Designing a minibinder against YurK

An asparagine at the end of an exposed strand marks this site on YurK, an HTH-type transcriptional regulator from Eubacteriales. Several backbone groups of the starting binder converge on it. All structures and binding verdicts here come from computation, and none is measured.

Target sequence: MLNQNALTPLYEQLKNAIKEDIQAQIYRPGDRMPSEAELEEKYQVSRITVRRAVKELCEEEILVRKQGKGTFVLSCGVQSRFDQLAGFHDSMESQGRAVRTEILEKSIILVKPSYANDLQIAVDDKVVYLKRIMYADEIPMMIDMSYIPLKRFPGIFEKMEGDVSVFQLLRQEYHAKLDRYYKVLKVRKASKEFSEYLKCKAGDPVFDIFKITYNDEGVAQHISISILKGENTSYVISNSENDQMTHSGISWRI

Starting binder: MEDYTTVRAWKEDGKIVLEIEDTDEDGTERSVTPFPKGTRITLQPDYSNPADLGRVRIRVERLN

The predicted pose of the binder on its target:
């Protein structure tokens, strides 16, 4: 509750109360904030006090105003390089984020015909199918579906446990010289399944990134399909070495 | 409705080459655009048309 008799201004007290509610997950990333009128009523403060607090939280990139839609808790966004080989795990760690990966499904399947061609294997060859959800600072960010040719990586199925990084596993255990890649980016509407994992709404825009990784001899190593929340996420391509990516949207553990 | 934007990108002779395919009910439009050194391209979902959320917003900046 706010104290009109304290030395701290009421607008600053309100900012802190809202930040605490966000940290306690009362308001989650992407949630719509109560209206300004609702905040006036809840905290028993003037409209001017509410407007100043909300304005400052927007300037601090804790909230975002979406014109015609209201004010929202800024979701954890990322800027990722589209023009580099490194996967989500390495990219987030290089930005100082805590990464956690959870295996949702692991199986050995026959490769579907289009992927057989992309992987340079036969249609009756087997792949390891690995479905994972990846978190940055405990926020669900990405679902990855990986297809790894079993004949090129014998025994890999048994090595896929816990917080696995396919990129690191291929490099460290199989000495793969991952060198080149082919990526295709689309924006799609989130399915019900993907929206439940990613904590977004079905129909929300998500990135759909298709990637083939090759070794230094041009041999395909694996396919990855990554579904990422679209809100406050961007992909960057740059041909300047001095270009530094700006972190945005990852301000809170939620 | 399967209206969407597909983006491919690669680097060629120090330039960024961006291939854009915009697909709608009338077909696919394709463009290939090179960008010189000192270019930054940002790709985001395009939220400007809620009825057509499969599009990509492309922002181009010169960095010298």
């Amino acid at each position: 509750m706010l104290n009109q008799n304290a030395l701290t201004p009421l607008y600053e007290q309100l900012k802190n109360a809202i930040k605490e509610d966000i940290q306690a997950q009362i308001y989650r990333p992407g949630d719509r904030m109560p209206s300004e009128a609702e905040l006036e009523e809840k905290y028993q403060v003037s409209r001017i006090t509410v407007r100043r607090a909300v304005k400052e939280l927007c300037e601090e990139e804790i909230l975002v105003r979406k014109q015609g839609k209201g004010t929202f808790v800024l979701s954890c966004g990322v800027q990722s390089r589209f023009d580099q080989l490194a996967g989500f795990h390495d990219s987030m760690e290089s930005q100082g984020r805590a990464v956690r990966t959870e295996i949702l499904e692991k199986s050995i399947i026959l490769v579907k015909p289009s992927y057989a061609n992309d992987l340079q294997i036969a249609v009756d060859d087997k792949v390891v199918y690995l479905k994972r959800i990846m978190y940055a600072d405990e926020i669900p960010m990405m679902i990855d579906m990986s297809y790894i040719p079993l004949k090129r990586f014998p025994g890999i199925f048994e090595k896929m446990e816990g917080d696995v990084s396919v990129f690191q596993l291929l490099r460290q255990e199989y000495h793969a010289k991952l060198d080149r890649y082919y990526k295709v980016l689309k924006v799609r509407k989130a399915s019900k399944e993907f929206s439940e994992y990613l904590k977004c709404k079905a129909g929300d825009p998500v990135f759909d990134i298709f990637k083939i990784t090759y070794n230094d001899e041009g041999v395909a190593q694996h396919i990855s399909i990554s579904i990422l929340k679209g809100e406050n996420t961007s992909y960057v391509i740059s041909n300047s070495e001095n270009d530094q990516m700006t972190h945005s949207g990852i301000s809170w553990r939620i | 409705m399967e209206d969407y934007t597909t983006v491919r990108a690669w680097k060629e002779d120090g330039k960024i080459v961006l291939e854009i395919e915009d697909t709608d009910e009338d077909g696919t439009e394709r463009s290939v655009t090179p960008f010189p050194k000192g270019t930054r391209i940002t790709l985001q979902p395009d939220y400007s048309n809620p009825a057509d959320l499969g599009r990509v917003r492309i922002r181009v900046e010169r960095l010298n």

The binder has 64 residues, so any higher number belongs to the target. That asparagine is N239. The binder's fourth strand pairs with it and with the target's I237 and Y235, while the first strand pairs with L185. The binder's P45, Y47 and L53 gather around the target's P205. Each mutant is compared with the template, the best design up to that point.

Mutant 1. Do Q44E and I58V raise binding? Prediction: they do. On the fourth strand, Q44 rests against the target's S234, whereas E44 only grazes F207, T233 and S234. Position 58, on the fifth strand, makes no lasting target contact with either side chain. The contacts do not explain the gain, and neither swap can claim it alone. Both enter the template.

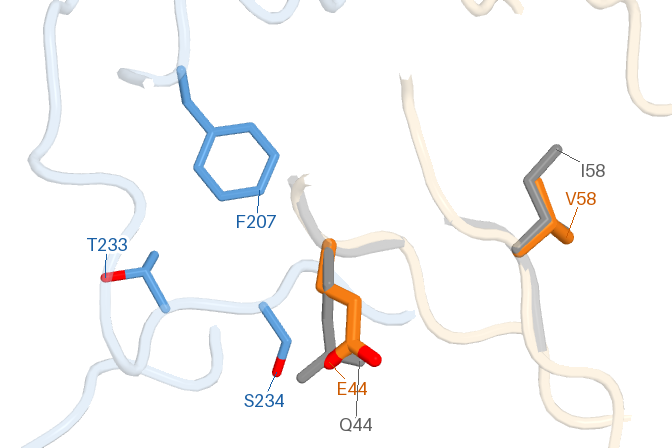
Q44E and I58V with the target's F207, T233 and S234, the old binder laid onto the new pose; old side chains are gray, new ones orange and target residues blue. Dashes in these pictures mark polar contacts in a single prediction; the text follows the consensus of the predictions, so the two can differ.

Mutant 2. Is there any binding penalty from I41M and R57M? Prediction: yes, a large one. M41 keeps the fourth strand's backbone hydrogen bond to I237 and adds side-chain packing there, while position 57 stays clear of the target. Nearby, however, the binder's I16 loses I237 and S238, and G14 loses its bond to N239. The longer methionine may crowd this corner, though R57M could also contribute. The template stands.

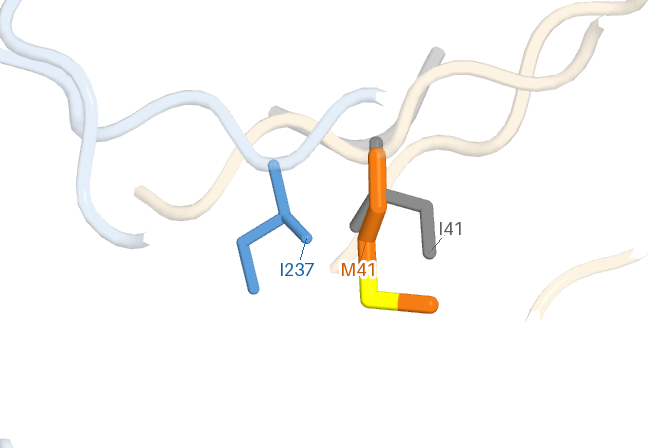
I41M beside the target's I237.

Mutant 3. Does the mutant with I16S and L43S hold the target more tightly? Prediction: seemingly not; its grip is far looser. In the template, I16 on the second strand lies against I237, S238 and N239, and L43 pairs its backbone with Y235. With both serines, no reliable bound arrangement emerges. Losing two hydrophobic side chains plausibly weakens the interface, the binder's core or both.

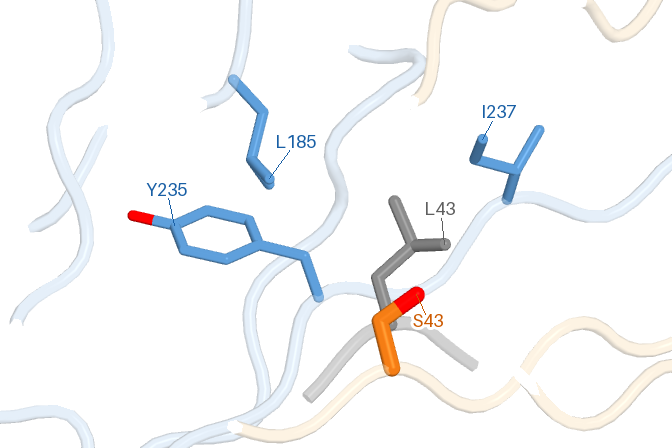
L43S, laid onto the template's pose, with the target's L185, Y235 and I237.

Mutant 4. Which word fits binding after Y4S, stronger or weaker? Prediction: neither; it is about equal. The first-strand tyrosine lies against K186, while serine merely brushes V187 and R188. The ring's contact appears dispensable, but removing it gains nothing, so Y4 stays.

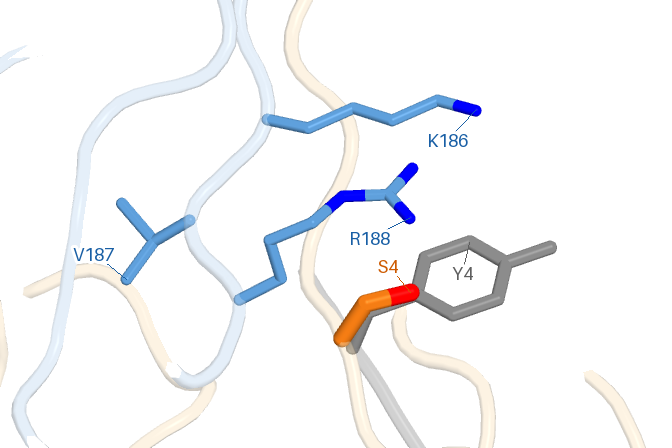
Y4S with the target's K186, V187 and R188.

Mutant 5. Are R8Y, K37L and G38N together enhancing, neutral or detrimental for affinity? Prediction: enhancing. On the first strand, Y8 gives up arginine's hydrogen bond to Y182, keeps V184 and reaches R253, where an aromatic ring may suit better than another positive charge. Loop position 37 skims N239 before and after. N38 retains glycine's backbone bond to N239, adds backbone pairing with it and hydrogen bonds to S240. The credit cannot be divided, and all three are carried forward.

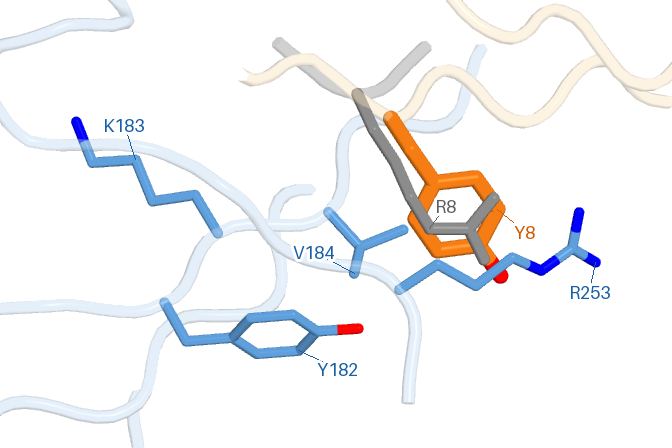
R8Y with the target's Y182, K183, V184 and R253.

Mutant 6. Does K11Y raise binding? Prediction: it doesn't; binding is flat. In this template, the first strand's K11 has only glancing contact with S238, N239 and M245. Tyrosine settles against N239 and I250, yet the extra packing brings no evident benefit, and the swap is left behind.

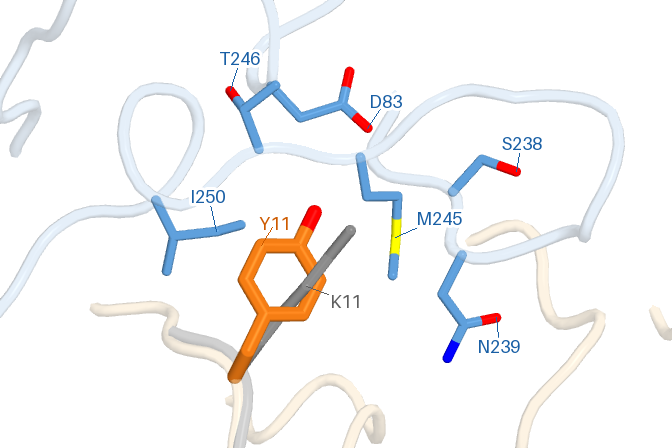
K11Y among the target's D83, S238, N239, M245, T246 and I250.

Mutant 7. Do N38V and L43F carry a binding penalty? Prediction: yes, a heavy one. V38 touches S240 but loses asparagine's hydrogen bonds to it and to N239. The binder's P36 also lets go of N239, although L37 and T39 form new backbone bonds. F43 keeps its pairing with Y235 and presses on L185, Y235 and I237. The disturbed network at N239, a ring too bulky for its space, or both could be responsible.

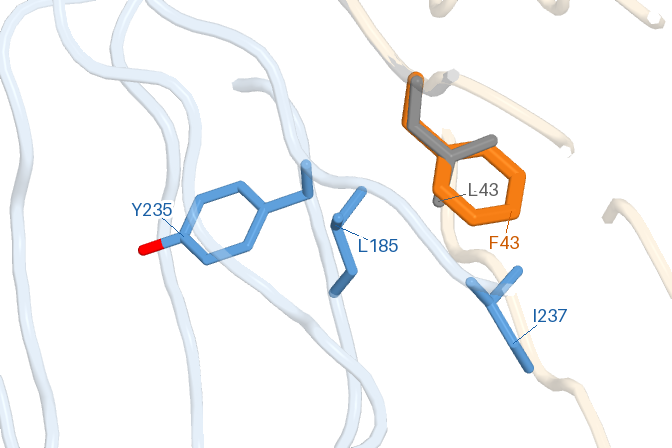
L43F with the target's L185, Y235 and I237.

Mutant 8. Does the binder grip more tightly with L37S, T39L and E44T? Prediction: seemingly not; it loosens greatly. No trustworthy pose remains, so the new contacts are unknown. In the template, L37 and E44 touch the target lightly, while T39 pairs with N239 through its backbone. Threonine favors strand geometry, which makes its loss a reasonable suspect, but any of the three could matter.

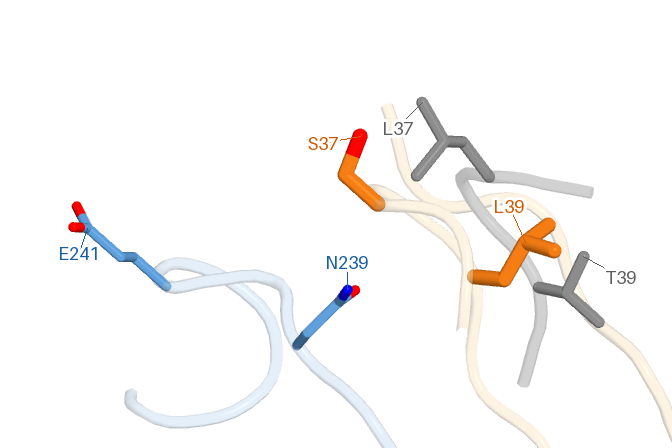
T39L and L37S near the target's N239 and E241.

Mutant 9. Is binding stronger or weaker with P34S? Prediction: stronger. Neither residue at this third-strand position makes sustained contact with the target, so contacts offer no explanation. Serine restores the backbone NH that proline lacks, and may let the binder's own sheet sit more comfortably ahead of the loop that meets N239. P34S joins the template.

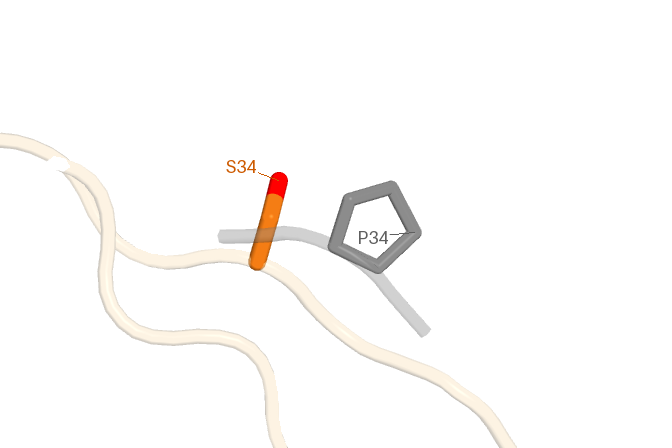
P34S, with no target residue close enough to draw.

Mutant 10. How would you classify L18Y with E44N: enhancing, neutral or detrimental? Prediction: strongly detrimental. On the second strand, Y18 leans on I237, which leucine hardly reaches. N44 replaces glutamate's light touch with hydrogen bonds to S234 and the backbone of T233. But the binder shifts: T5 unpairs from V187, Y8 leaves R253 and W10 leaves W252. The local gains seem to come at the expense of the first strand's placement, and the template is kept.

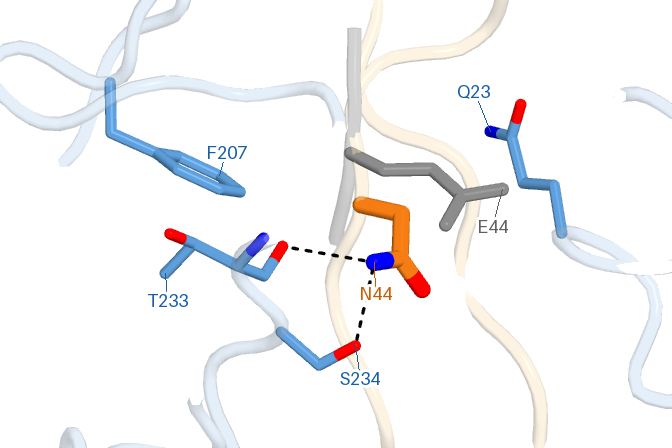
E44N with the target's Q23, F207, T233 and S234.

Mutant 11. Does A9P improve binding? Prediction: it doesn't; binding holds level. Alanine sits loosely near F82, I237, W252 and R253, and proline fits more closely against F82 and I237. Proline often disrupts strands, so the added packing may offset some backbone cost at this first-strand position. A9 stays.

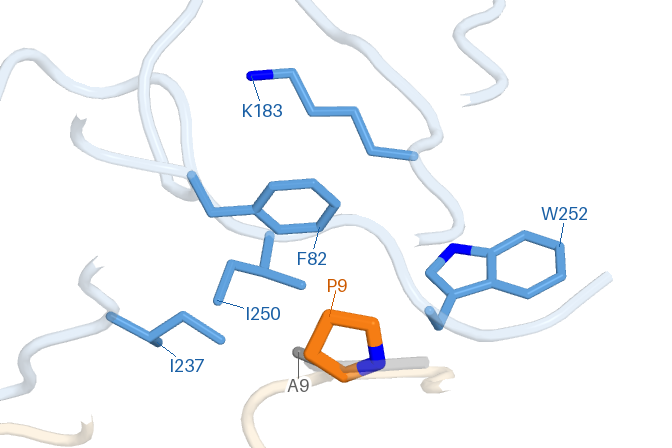
A9P with the target's F82, K183, I237, I250 and W252.

Mutant 12. Any binding penalty from E19K, L37F and N38I? Prediction: yes, a penalty. The second strand's E19 forms a salt bridge with R253, which lysine, being positive too, cannot keep. F37 makes a backbone bond to N239, but P36 loses its own. I38 trades asparagine's hydrogen bonds for packing on N239 and S240, echoing valine in mutant 7. The lost polar contacts are likely causes, though no swap is isolated.

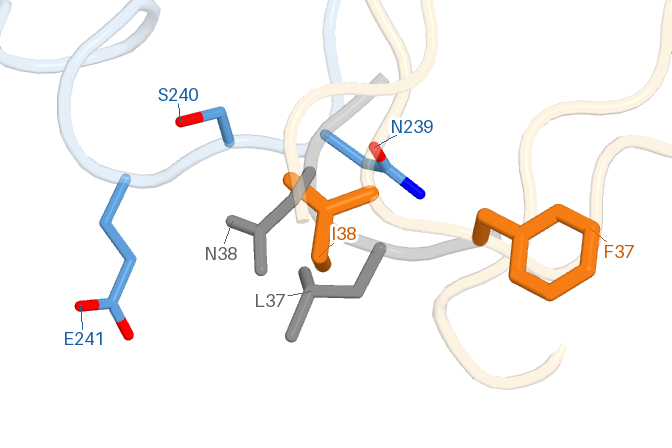
N38I and L37F with the target's N239, S240 and E241.

Mutant 13. Does E2D tighten the binder's hold? Prediction: seemingly not; its grip stays similar. Near the binder's N-terminus, E2 forms a salt bridge with R188, while the shorter aspartate only grazes K189. An exposed ion pair competes with water and may be worth little. The template keeps E2.

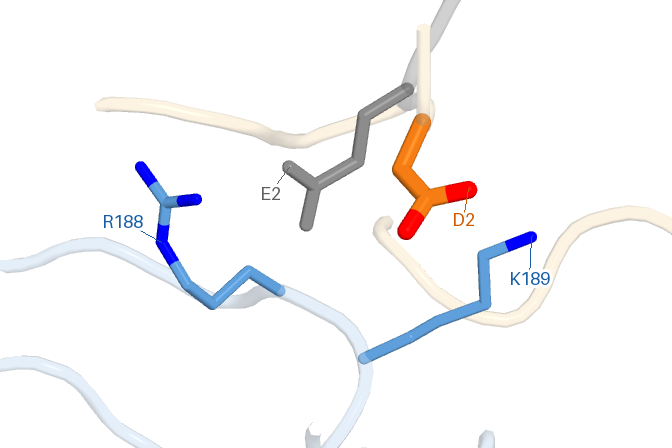
E2D with the target's R188 and K189.

Mutant 14. Stronger or weaker: which describes binding with L37E? Prediction: neither; it is much the same. Leucine now lies against N239, whereas glutamate scarcely meets it, and the binder's W10 also slips off R253. This loop position apparently tolerates either a hydrophobic or a charged side chain. L37 remains.

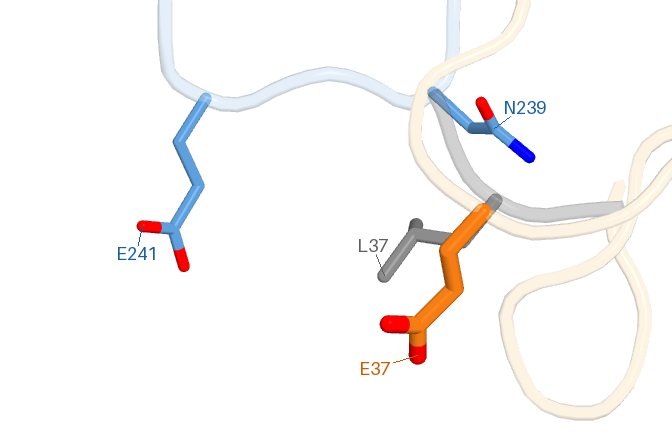
L37E with the target's N239 and E241.

Mutant 15. Is the effect of Y4E and L53N on affinity enhancing, neutral or detrimental? Prediction: detrimental. E4 makes a salt bridge with K186 and still touches R188. Loop residue N53 keeps leucine's contacts with K189 and P205 and adds a hydrogen bond to the backbone of G203, while W10 loses W252. Since position 4 tolerates serine, suspicion leans toward the polar side chain against P205, but glutamate is not cleared.

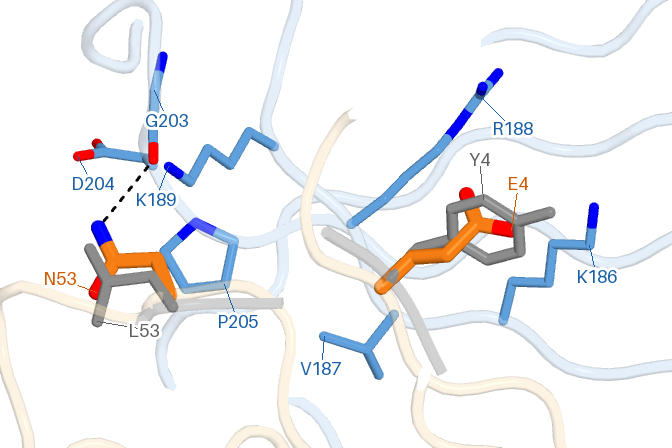
L53N and Y4E with the target's K186, V187, R188, K189, G203, D204 and P205.

Mutant 16. Do T5N, A9N and K11S raise binding? Prediction: they don't; they lower it. All three lie on the first strand. N5 loses threonine's backbone pairing with V187, N9 pairs with K183, and S11 meets Y181 where lysine brushes W252. Y4 leaves K186 and R188, and Y8 leaves R253. The strand seems to exchange its hold near V187 for a less useful one near K183.

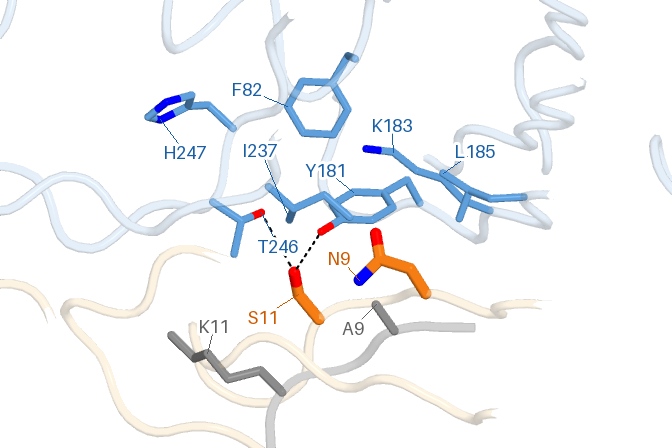
A9N and K11S with the target's F82, Y181, K183, L185, I237, T246 and H247.

Mutant 17. Do Y8L, E19K and L43N cost any binding? Prediction: yes, a great deal. No convincing complex is modelled. The swaps remove the ring lying on V184 and R253, the acid paired with R253, and the leucine whose backbone meets Y235. As in mutant 3, a polar residue at 43 accompanies the loss of a dependable pose, again alongside other changes.

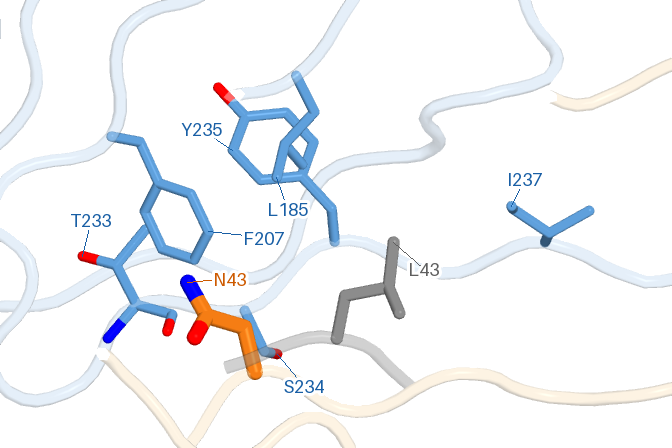
L43N, laid onto the template's pose, with the target's L185, F207, T233, S234, Y235 and I237.

Mutant 18. Does the I41P mutant hold on more tightly? Prediction: seemingly not; its grip weakens sharply. I41 pairs backbone to backbone with I237 in the middle of the fourth strand, and with proline no credible pose is found. Proline cannot donate a backbone hydrogen bond and restricts the chain's shape, so it probably breaks this pairing.

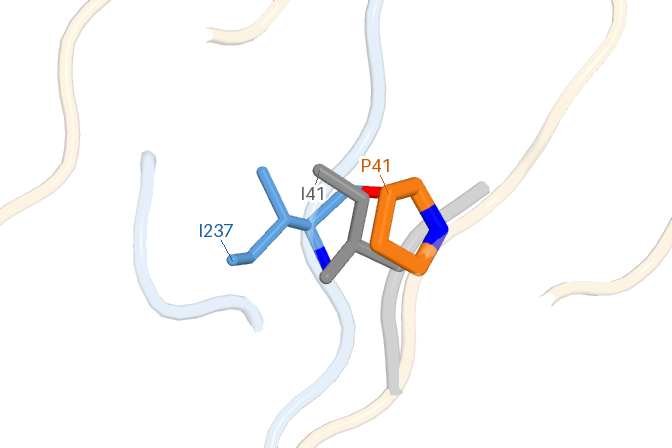
I41P beside the target's I237.

The best design overall is mutant 9, which carries R8Y, P34S, K37L, G38N, Q44E and I58V. It is predicted to bind far better than the starting design, with a confidently modelled interface.

Final binder: MEDYTTVYAWKEDGKIVLEIEDTDEDGTERSVTSFPLNTRITLEPDYSNPADLGRVRVRVERLN

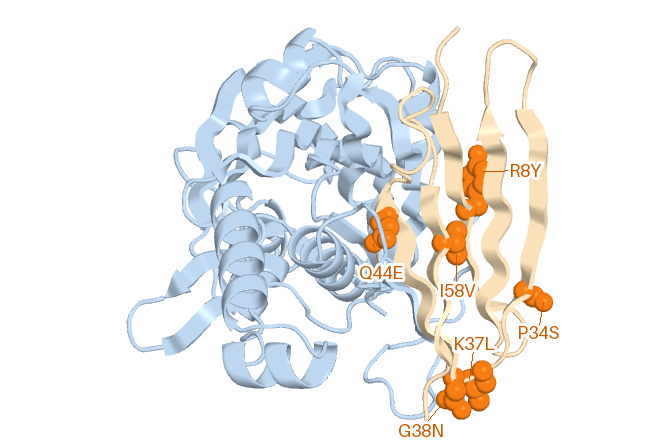
The final complex, with the target pale blue, the binder pale orange and the side chains that differ from the start shown as orange spheres.

For this target, the predictions favor a binder that pairs with two strands at once. Binder positions 5 and 7 meet the backbones of V187 and L185, while 39, 41 and 43 meet N239, I237 and Y235. The favored side chains suit strands: threonine at 5 and 39, valine at 7, isoleucine at 41 and leucine at 43. Serine does better than proline at 34, away from the target.

Around those strands, the best model has asparagine at 38 bonding to N239 and S240, isoleucine at 16 against I237, tyrosine at 8 and glutamate at 19 facing R253, and tryptophan at 10 on W252. P45, Y47 and L53 offer nonpolar surface to P205. These preferences are tentative, because they rest on combined swaps or on contacts alone. Positions 2, 4, 9, 11 and 37 each tolerate the swap tested there singly.

The predictions argue most directly against proline at 41. More cautiously, they disfavor polar or bulkier residues at 43, valine or isoleucine at 38, lysine at 19, and new contacts that come with a displaced first strand.